The target is a DUF6968 domain-containing protein from Gammaproteobacteria.

Target sequence: MALVSKLSDVIATREIELVLKDGAKETYLVSIARPELAETRDSYVCAHEFLSETFEKIINIHGVDPFQALELSIKSIAPYLEYLERKRGGIFHFSGEPGHCFPKSKQV

Starting minibinder sequence: PSELEKLYPELVKKMQGDDVEDIANIAGKIIKEAIKIGSEKEAIEKIKSKFDKFIKVLKEEGIKPKDAEKNKKAYDLYKNIVILIIIEA

Here is the predicted structure of the unmutated complex.
């Protein structure tokens, strides 16, 4: 069954698998949308979505301009996936290899 | 949307301004809301710690919120704050 994003104006996607300790696998579609002016008109929003058969979360990242919103949105994907890994007791795989391969911000 | 989801855009707005005290004020509101919605104590302490460090860097370096992204240490802290808020929202 194909996963279909609820975001409008999706500009990129990635399919990854959460591999649980018992060997169960759950497919996730990660999608990111075009940055757009917020309804309040004082910031830009770049949304991304985590979607599986059992989970859906849309995260709206704000920035002062489209570039900042996009950068922050991309950089917040990895830490959220790693939170899901801890919560579910698994590891994401991309193209059959361990790791989700999203870029990370330095933790300070 | 939750009150925490509304407070995040307010933080973004204050980050476009000149006054570090506005950041301190919105940080207090965010921490209070995280407590109200039942976030874990450790998550709340991380958010508070990152805000405290961010504000300290801005004050010590004489940096206005709107100039934070020009300072690597300040901006890395801000990015960490955004991520922590998003996880709790």
């Amino acid at each position: 069954m194909a996963l279909v994003s609820k975001l409008s104006d999706v500009i990129a996607t990635r399919e990854i698998e959460l591999v649980l300790k018992d060997g169960a696998k759950e497919t996730y579609l990660v999608s990111i949308a075009r940055p757009e002016l917020a309804e309040t008109r004082d910031s830009y929003v770049c949304a991304h979505e985590f979607l599986s058969e059992t989970f859906e979360k849309i995260i709206n990242i704000h920035g002062v301009d489209p570039f900042q919103a996009l950068e922050l949105s991309i950089k917040s994907i990895a830490p959220y996936l790693e939170y899901l890994e801890r919560k579910r007791g698994g590891i994401f795989h991309f193209s059959g290899e361990p790791g989700h391969c999203f870029p990370k911000s330095k933790q300070v | 949307p939750s009150e925490l989801e509304k407070l995040y855009p307010e933080l973004v707005k204050k980050m476009q301004g000149d006054d570090v005290e506005d950041i301190a004020n919105i940080a207090g509101k965010i921490i209070k809301e995280a407590i109200k919605i039942g976030s874990e104590k450790e998550a709340i302490e991380k958010i508070k710690s990152k805000f405290d460090k961010f504000i300290k860097v801005l004050k010590e370096e004489g940096i206005k919120p709107k100039d934070a992204e020009k300072n690597k240490k300040a901006y890395d802290l801000y990015k960490n704050i955004v991520i922590l808020i998003i996880i709790e929202a």

All structures and effects on binding were computed, not measured, with each outcome reflecting how the predicted interface was rated.

## Round 1: I83Q

I83Q ranked higher than the starting design and was kept. On binder helix 5, Ile83 had rested against target Ser76 and Pro79. Glutamine preserved that packing and added hydrogen bonds to the target's Lys75 backbone and Ser105, while binder Ile87 also reached Pro79. The amide probably helped by engaging polar partners that isoleucine could not use.

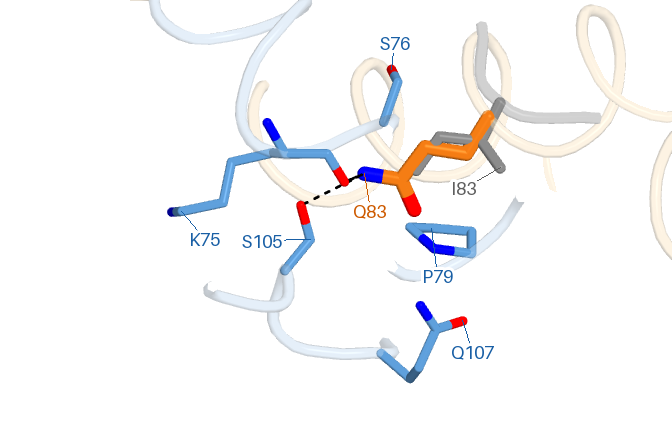
I83Q beside target Lys75, Ser76, Pro79 and Ser105, with the old side chain gray, the new one orange and target residues blue. Throughout, dashed lines are the polar contacts of just the one model drawn; the text follows the consensus of the predictions, so the two can differ.

## Round 2: N80E

The predicted effect of N80E was negative, so asparagine stayed. From helix 5, binder Asn80 had hydrogen-bonded to the backbone of Lys106 and Val108 in the target's C-terminal tail. Glutamate still touched target Gln107 but lost those bonds, plausibly because a carboxylate cannot donate hydrogen bonds as an amide does.

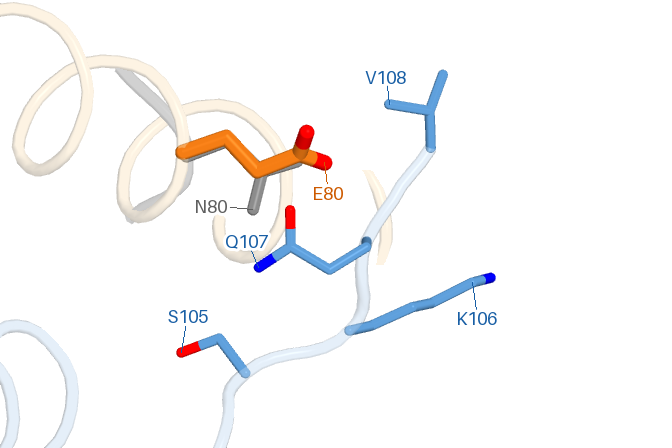
N80E and the target's tail from Ser105 to Val108.

## Round 3: E5D+A89M

E5D+A89M came out ahead in the prediction, and both mutations were carried forward. In binder helix 1, the shorter Asp5 gave up a marginal contact with target Lys57. At the binder's C-terminus, Met89 formed a hydrogen bond to that lysine through its backbone, and binder Tyr75 gained one to target Gln68. A backbone bond does not require methionine, and neither mutation could be credited alone.

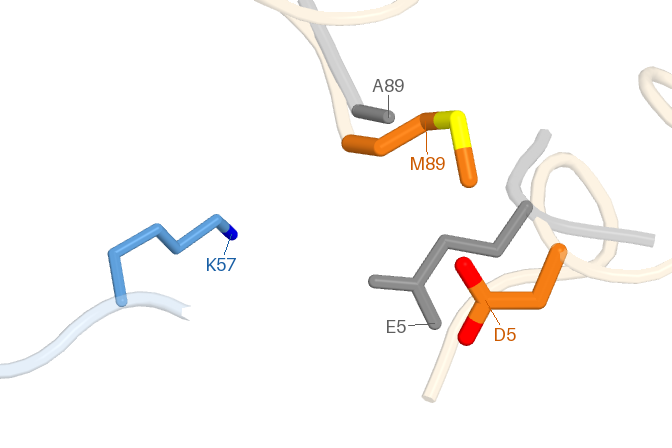
E5D+A89M near target Lys57.

## Round 4: I87Q

I87Q ranked far lower than the best design so far and was dropped. Near the end of binder helix 5, both residues lay against target Tyr83, so the contacts did not explain the loss. A polar amide may simply be a poor substitute for a hydrocarbon beside that aromatic ring.

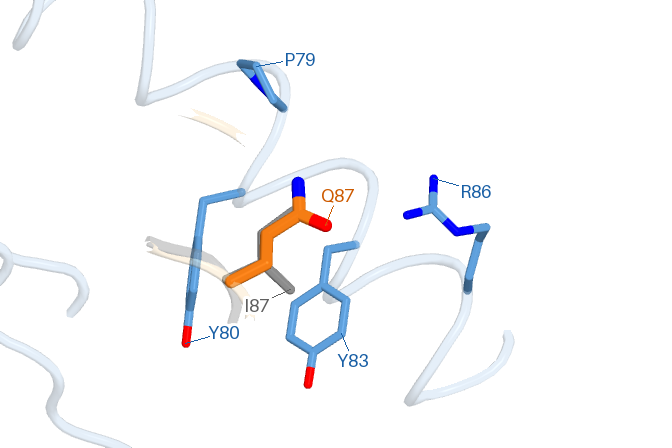
I87Q among target Pro79, Tyr80, Tyr83 and Arg86.

## Round 5: Y75H

With Y75H, the design was predicted to bind more weakly, and tyrosine was retained. Tyr75, on binder helix 5, had both packed against target Gln68 and hydrogen-bonded to it. Histidine bonded to target Glu71 instead, which apparently did not make up for the larger ring's reach and packing.

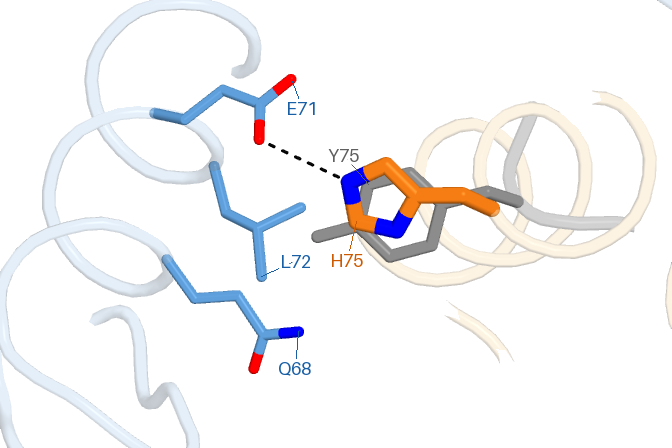
Y75H with target Gln68, Glu71 and Leu72.

## Round 6: Y8K

Y8K was predicted to be very harmful and was discarded. In binder helix 1, Tyr8 had leaned on target His62 and hydrogen-bonded to its backbone. The lysine variant could not be placed reliably on the target, leaving its contacts unknown. A flexible, charged side chain may have been hard to accommodate where the ring had sat.

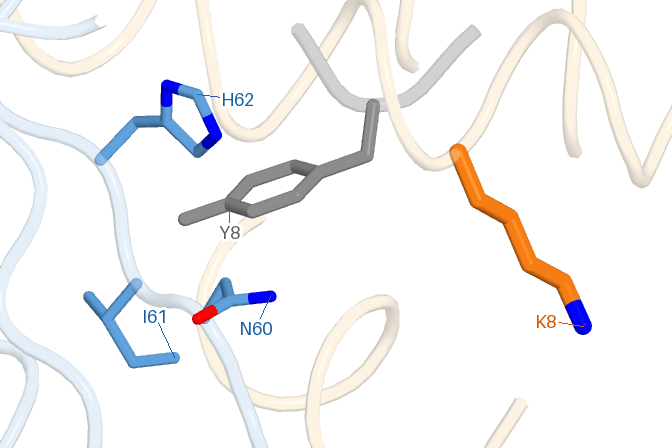
Y8K laid onto the earlier design's pose, beside target Asn60, Ile61 and His62.

## Round 7: E69F

E69F left the ranking about the same and was not adopted in this round. Glu69, on binder helix 4, had hydrogen-bonded to target Gln68, whereas phenylalanine only grazed that residue. The bond therefore appeared dispensable.

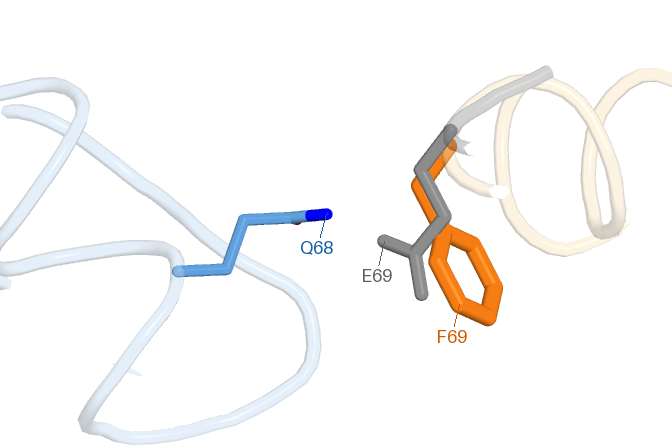
E69F next to target Gln68.

## Round 8: V12Y+Y75T

V12Y+Y75T came out far behind in the prediction, and neither mutation was kept. Binder Val12, in helix 1, had contacted target His62, while binder Tyr75 had engaged target Gln68. No dependable binding arrangement emerged for the variant. Crowding by the new tyrosine and lost reach with threonine were both plausible causes, but they could not be separated.

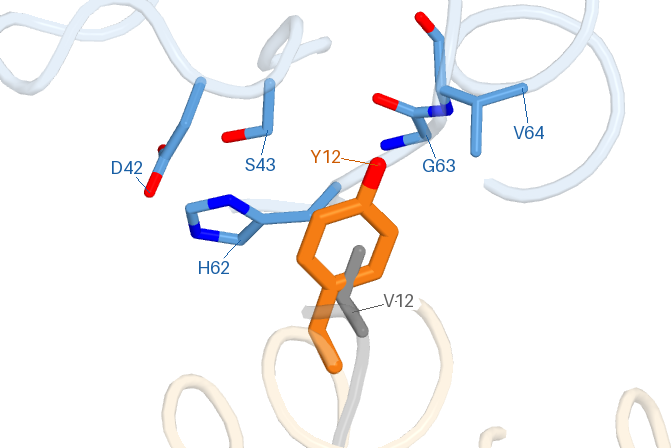
V12Y with target Asp42, Ser43, His62, Gly63 and Val64.

## Round 9: Y78I

The predicted effect of Y78I was strongly negative, and it was rejected. Tyr78, on binder helix 5, had only brushed target Leu72, yet replacing it left the binder's placement uncertain. So slight a contact did not account for the result; the ring may instead have supported the binder's own fold.

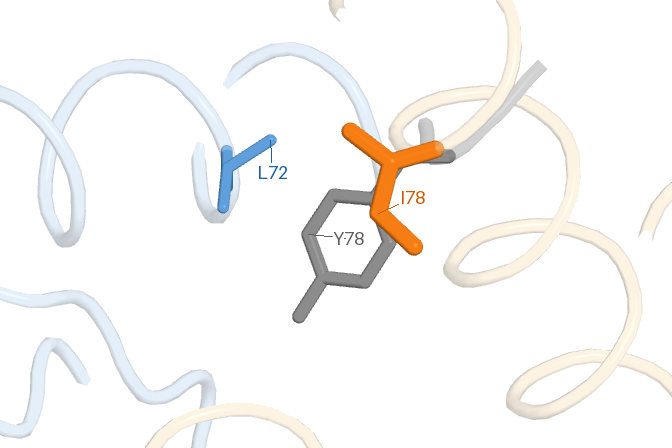
Y78I near target Leu72.

## Round 10: Q16K+E69F

Q16K+E69F was predicted to bind more tightly and became the best design so far. In binder helix 1, Lys16 kept glutamine's hydrogen bond to the backbone of target Asp42 but gave up packing against target Val64. Binder Phe69 took over that hydrophobic contact, losing glutamate's bond to target Gln68.

Because E69F alone had been neutral, Q16K appeared to contribute, either by itself or in cooperation with the phenylalanine. A positive charge near the acidic Asp42 offered one possible reason.

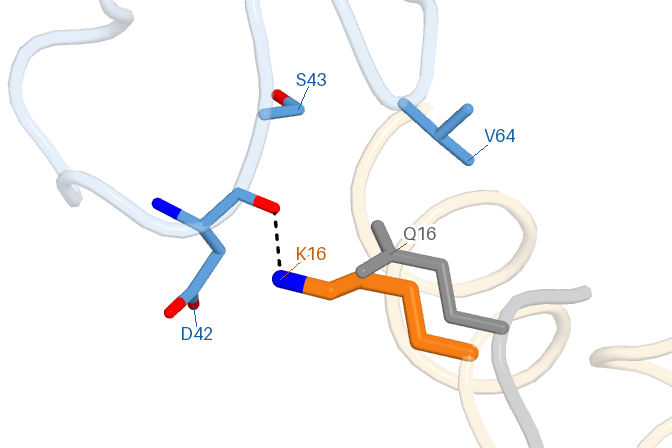
Q16K beside target Asp42, Ser43 and Val64.

## Round 11: Y8L

Y8L was predicted to be harmless but no improvement, so Tyr8 remained. Leucine lost the bond to the backbone of target His62 and only skimmed Asn60 and His62. Binder Val12 gained packing against target Ser43, Gly63 and Val64, while binder Tyr75 and Ile86 lost some of theirs. Set beside Y8K, this suggested that hydrophobic character mattered more here than the hydrogen bond, perhaps with Val12 compensating.

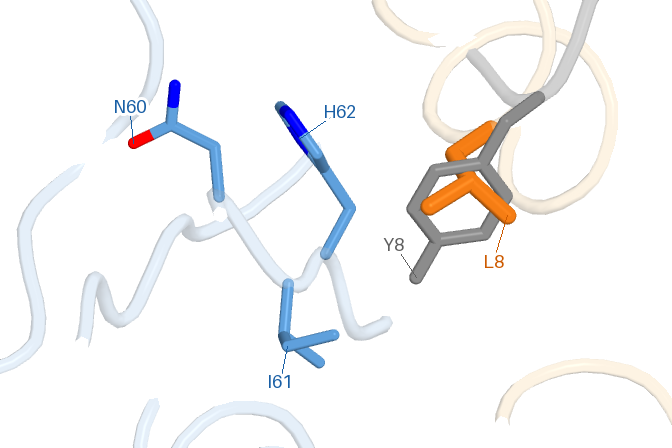
Y8L with target Asn60, Ile61 and His62.

## Round 12: K53P+Q83W

K53P+Q83W ranked much lower and was set aside. Binder Trp83 still met target Pro79 but lost glutamine's contacts with target Lys75, Ser76 and Ser105. Pro53, in binder helix 3, gave up a faint contact with target Val108. The hold on the tail also loosened, as binder Lys50 lost its bond to Val108 and binder Asn80 its bond to Lys106. Proline could have distorted its helix, or the bulky indole could have displaced the tail; neither was tested alone.

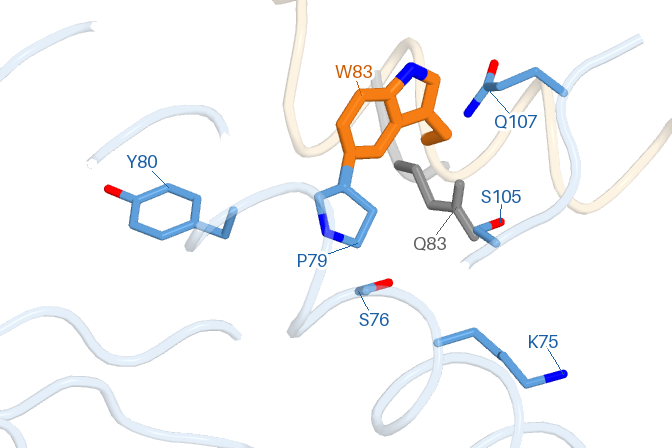
Q83W among target Lys75, Ser76, Pro79, Tyr80, Ser105 and Gln107.

## Round 13: K53D+I87L

K53D+I87L fell behind in the prediction and was not retained. Binder Asp53 lacked lysine's light touch on target Val108. Binder Leu87 stayed against target Tyr83 but traded target Pro79 for Tyr80. Leucine's different branching might have fitted less well, or aspartate's negative charge might have been unfavorable near the target's C-terminus.

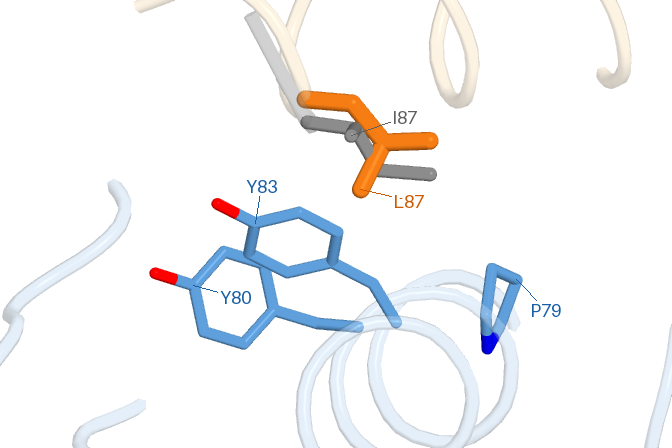
I87L against target Pro79, Tyr80 and Tyr83.

## Round 14: I86A

I86A was predicted to be helpful and was carried forward. On binder helix 5, Ile86 had packed against target Ile59, Ile61 and Ser76, whereas alanine made only glancing contacts. Its neighbors gained, however: binder Val82 reached target Ile61, and binder Gln83 added packing with target Lys75 and a hydrogen bond to Gln107. Removing bulk probably let the helix settle more favorably against the target.

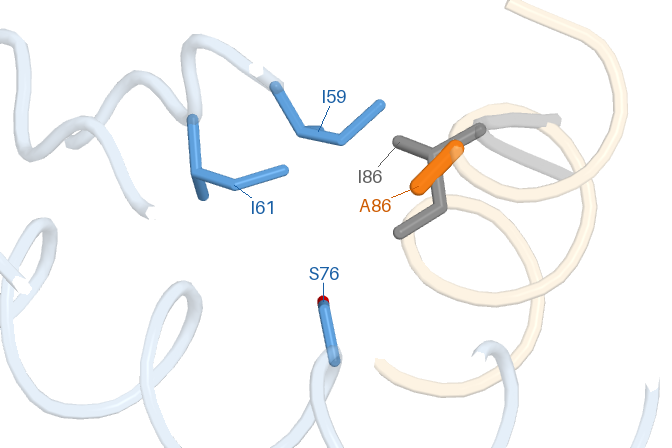
I86A beside target Ile59, Ile61 and Ser76.

## Round 15: Y75F+N80D

Y75F+N80D was predicted to bind far more weakly, and both mutations were dropped. Lacking the hydroxyl, binder Phe75 lost the bond that tyrosine by then made to target Glu71; it also left Leu72, though it still touched Gln68. Binder Asp80 contacted target Val108 without asparagine's backbone bonds, and binder Lys50, Asp76 and Leu77 all lost their hold on Val108. The missing bonds to the tail echoed N80E, but Y75F may have shared the blame.

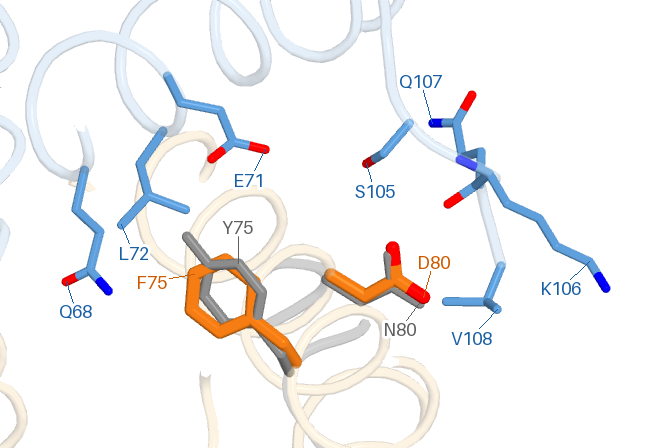
Y75F+N80D with target Gln68, Glu71, Leu72 and Ser105 to Val108.

## Round 16: K50A

K50A ranked lower, so lysine stayed. From binder helix 3, Lys50 had hydrogen-bonded to the backbone of target Val108. Alanine made no lasting contact, and binder Asn80 also lost its interactions with target Lys106, Gln107 and Val108. The long, positively charged side chain seemed to hold the tail where Asn80 could engage it.

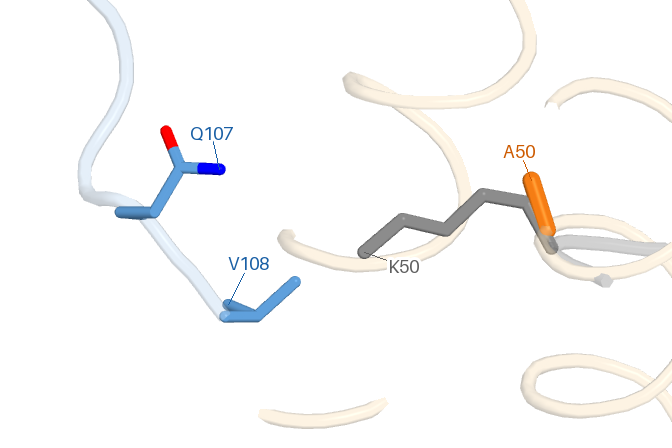
K50A near target Gln107 and Val108.

## Round 17: K50N+N80Y

K50N+N80Y had a negative predicted effect and was not kept. Binder Asn50 no longer reached the target steadily, while the tyrosine at binder position 80 lay against target Gln107 without bonding to the tail's backbone. Binder Gln83 also lost its bond to Gln107. Packing apparently could not replace this polar network, though each mutation's share was unknown.

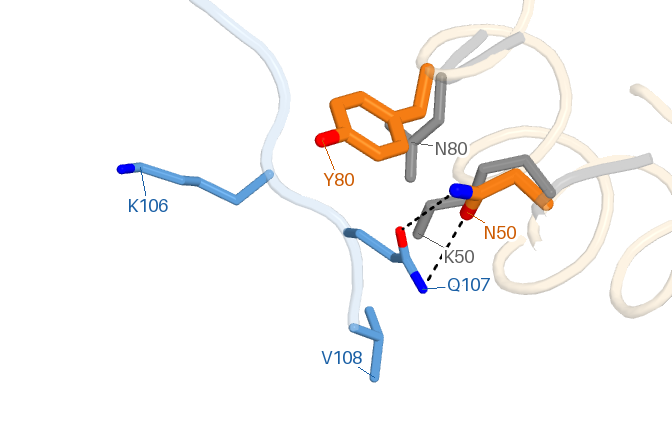
K50N+N80Y beside target Lys106, Gln107 and Val108.

## Round 18: F69R+Y75H

F69R+Y75H came out behind in the prediction, leaving the best design so far unchanged. Binder Arg69 only grazed target Val64 and Gln68, where phenylalanine had packed against Val64. Binder His75 replaced tyrosine's packing and hydrogen bond with faint contacts to target Gln68 and Glu71. Since Y75H had already ranked lower alone, the effect of arginine remained uncertain.

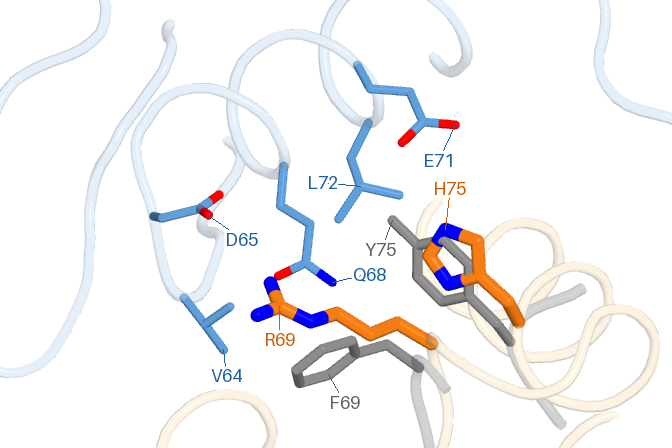
F69R+Y75H with target Val64, Asp65, Gln68, Glu71 and Leu72.

## The final design

The overall best design came from round 14 and carried E5D+Q16K+E69F+I83Q+I86A+A89M. It ranked far higher than the start, and its interface was predicted with confidence.

Final sequence: PSELDKLYPELVKKMKGDDVEDIANIAGKIIKEAIKIGSEKEAIEKIKSKFDKFIKVLKEEGIKPKDAFKNKKAYDLYKNIVQLIAIEM

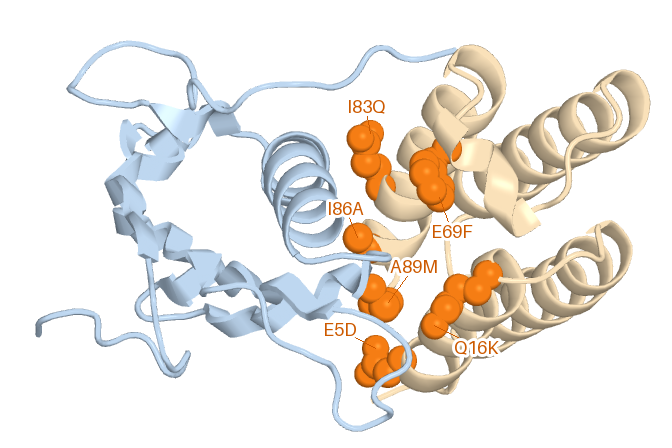
The whole final complex, with the target pale blue, the binder pale orange and side chains that differ from the start as orange spheres.

## What this target wants from a binder

The predictions favored hydrogen-bond donors around the target's C-terminal tail. Binder Lys50 and Asn80 held its backbone, while binder Gln83 linked target Ser105 and Gln107 to the helical surface at Lys75, Ser76 and Pro79. Every variant that replaced one of these residues ranked lower, including those with an acid at position 80 or a large aromatic at 80 or 83, although most carried a second mutation.

Elsewhere on binder helix 5, the predictions favored Tyr75 against target Gln68, Glu71 and Leu72, Ile87 against target Pro79, Tyr80 and Tyr83, and a small alanine at position 86. They also favored keeping binder Tyr78 despite its slight contact, and avoiding histidine at 75 and glutamine at 87. Binder Lys79 formed a salt bridge with target Glu71, but its importance was never tested.

Along the target's Ile61 to Val64 stretch, the predictions accepted tyrosine or leucine at binder position 8 and strongly disfavored lysine. They favored binder Lys16 and Phe69 together, facing target Asp42 and Val64 respectively. E5D+A89M, near target Lys57, was likewise supported only as a pair.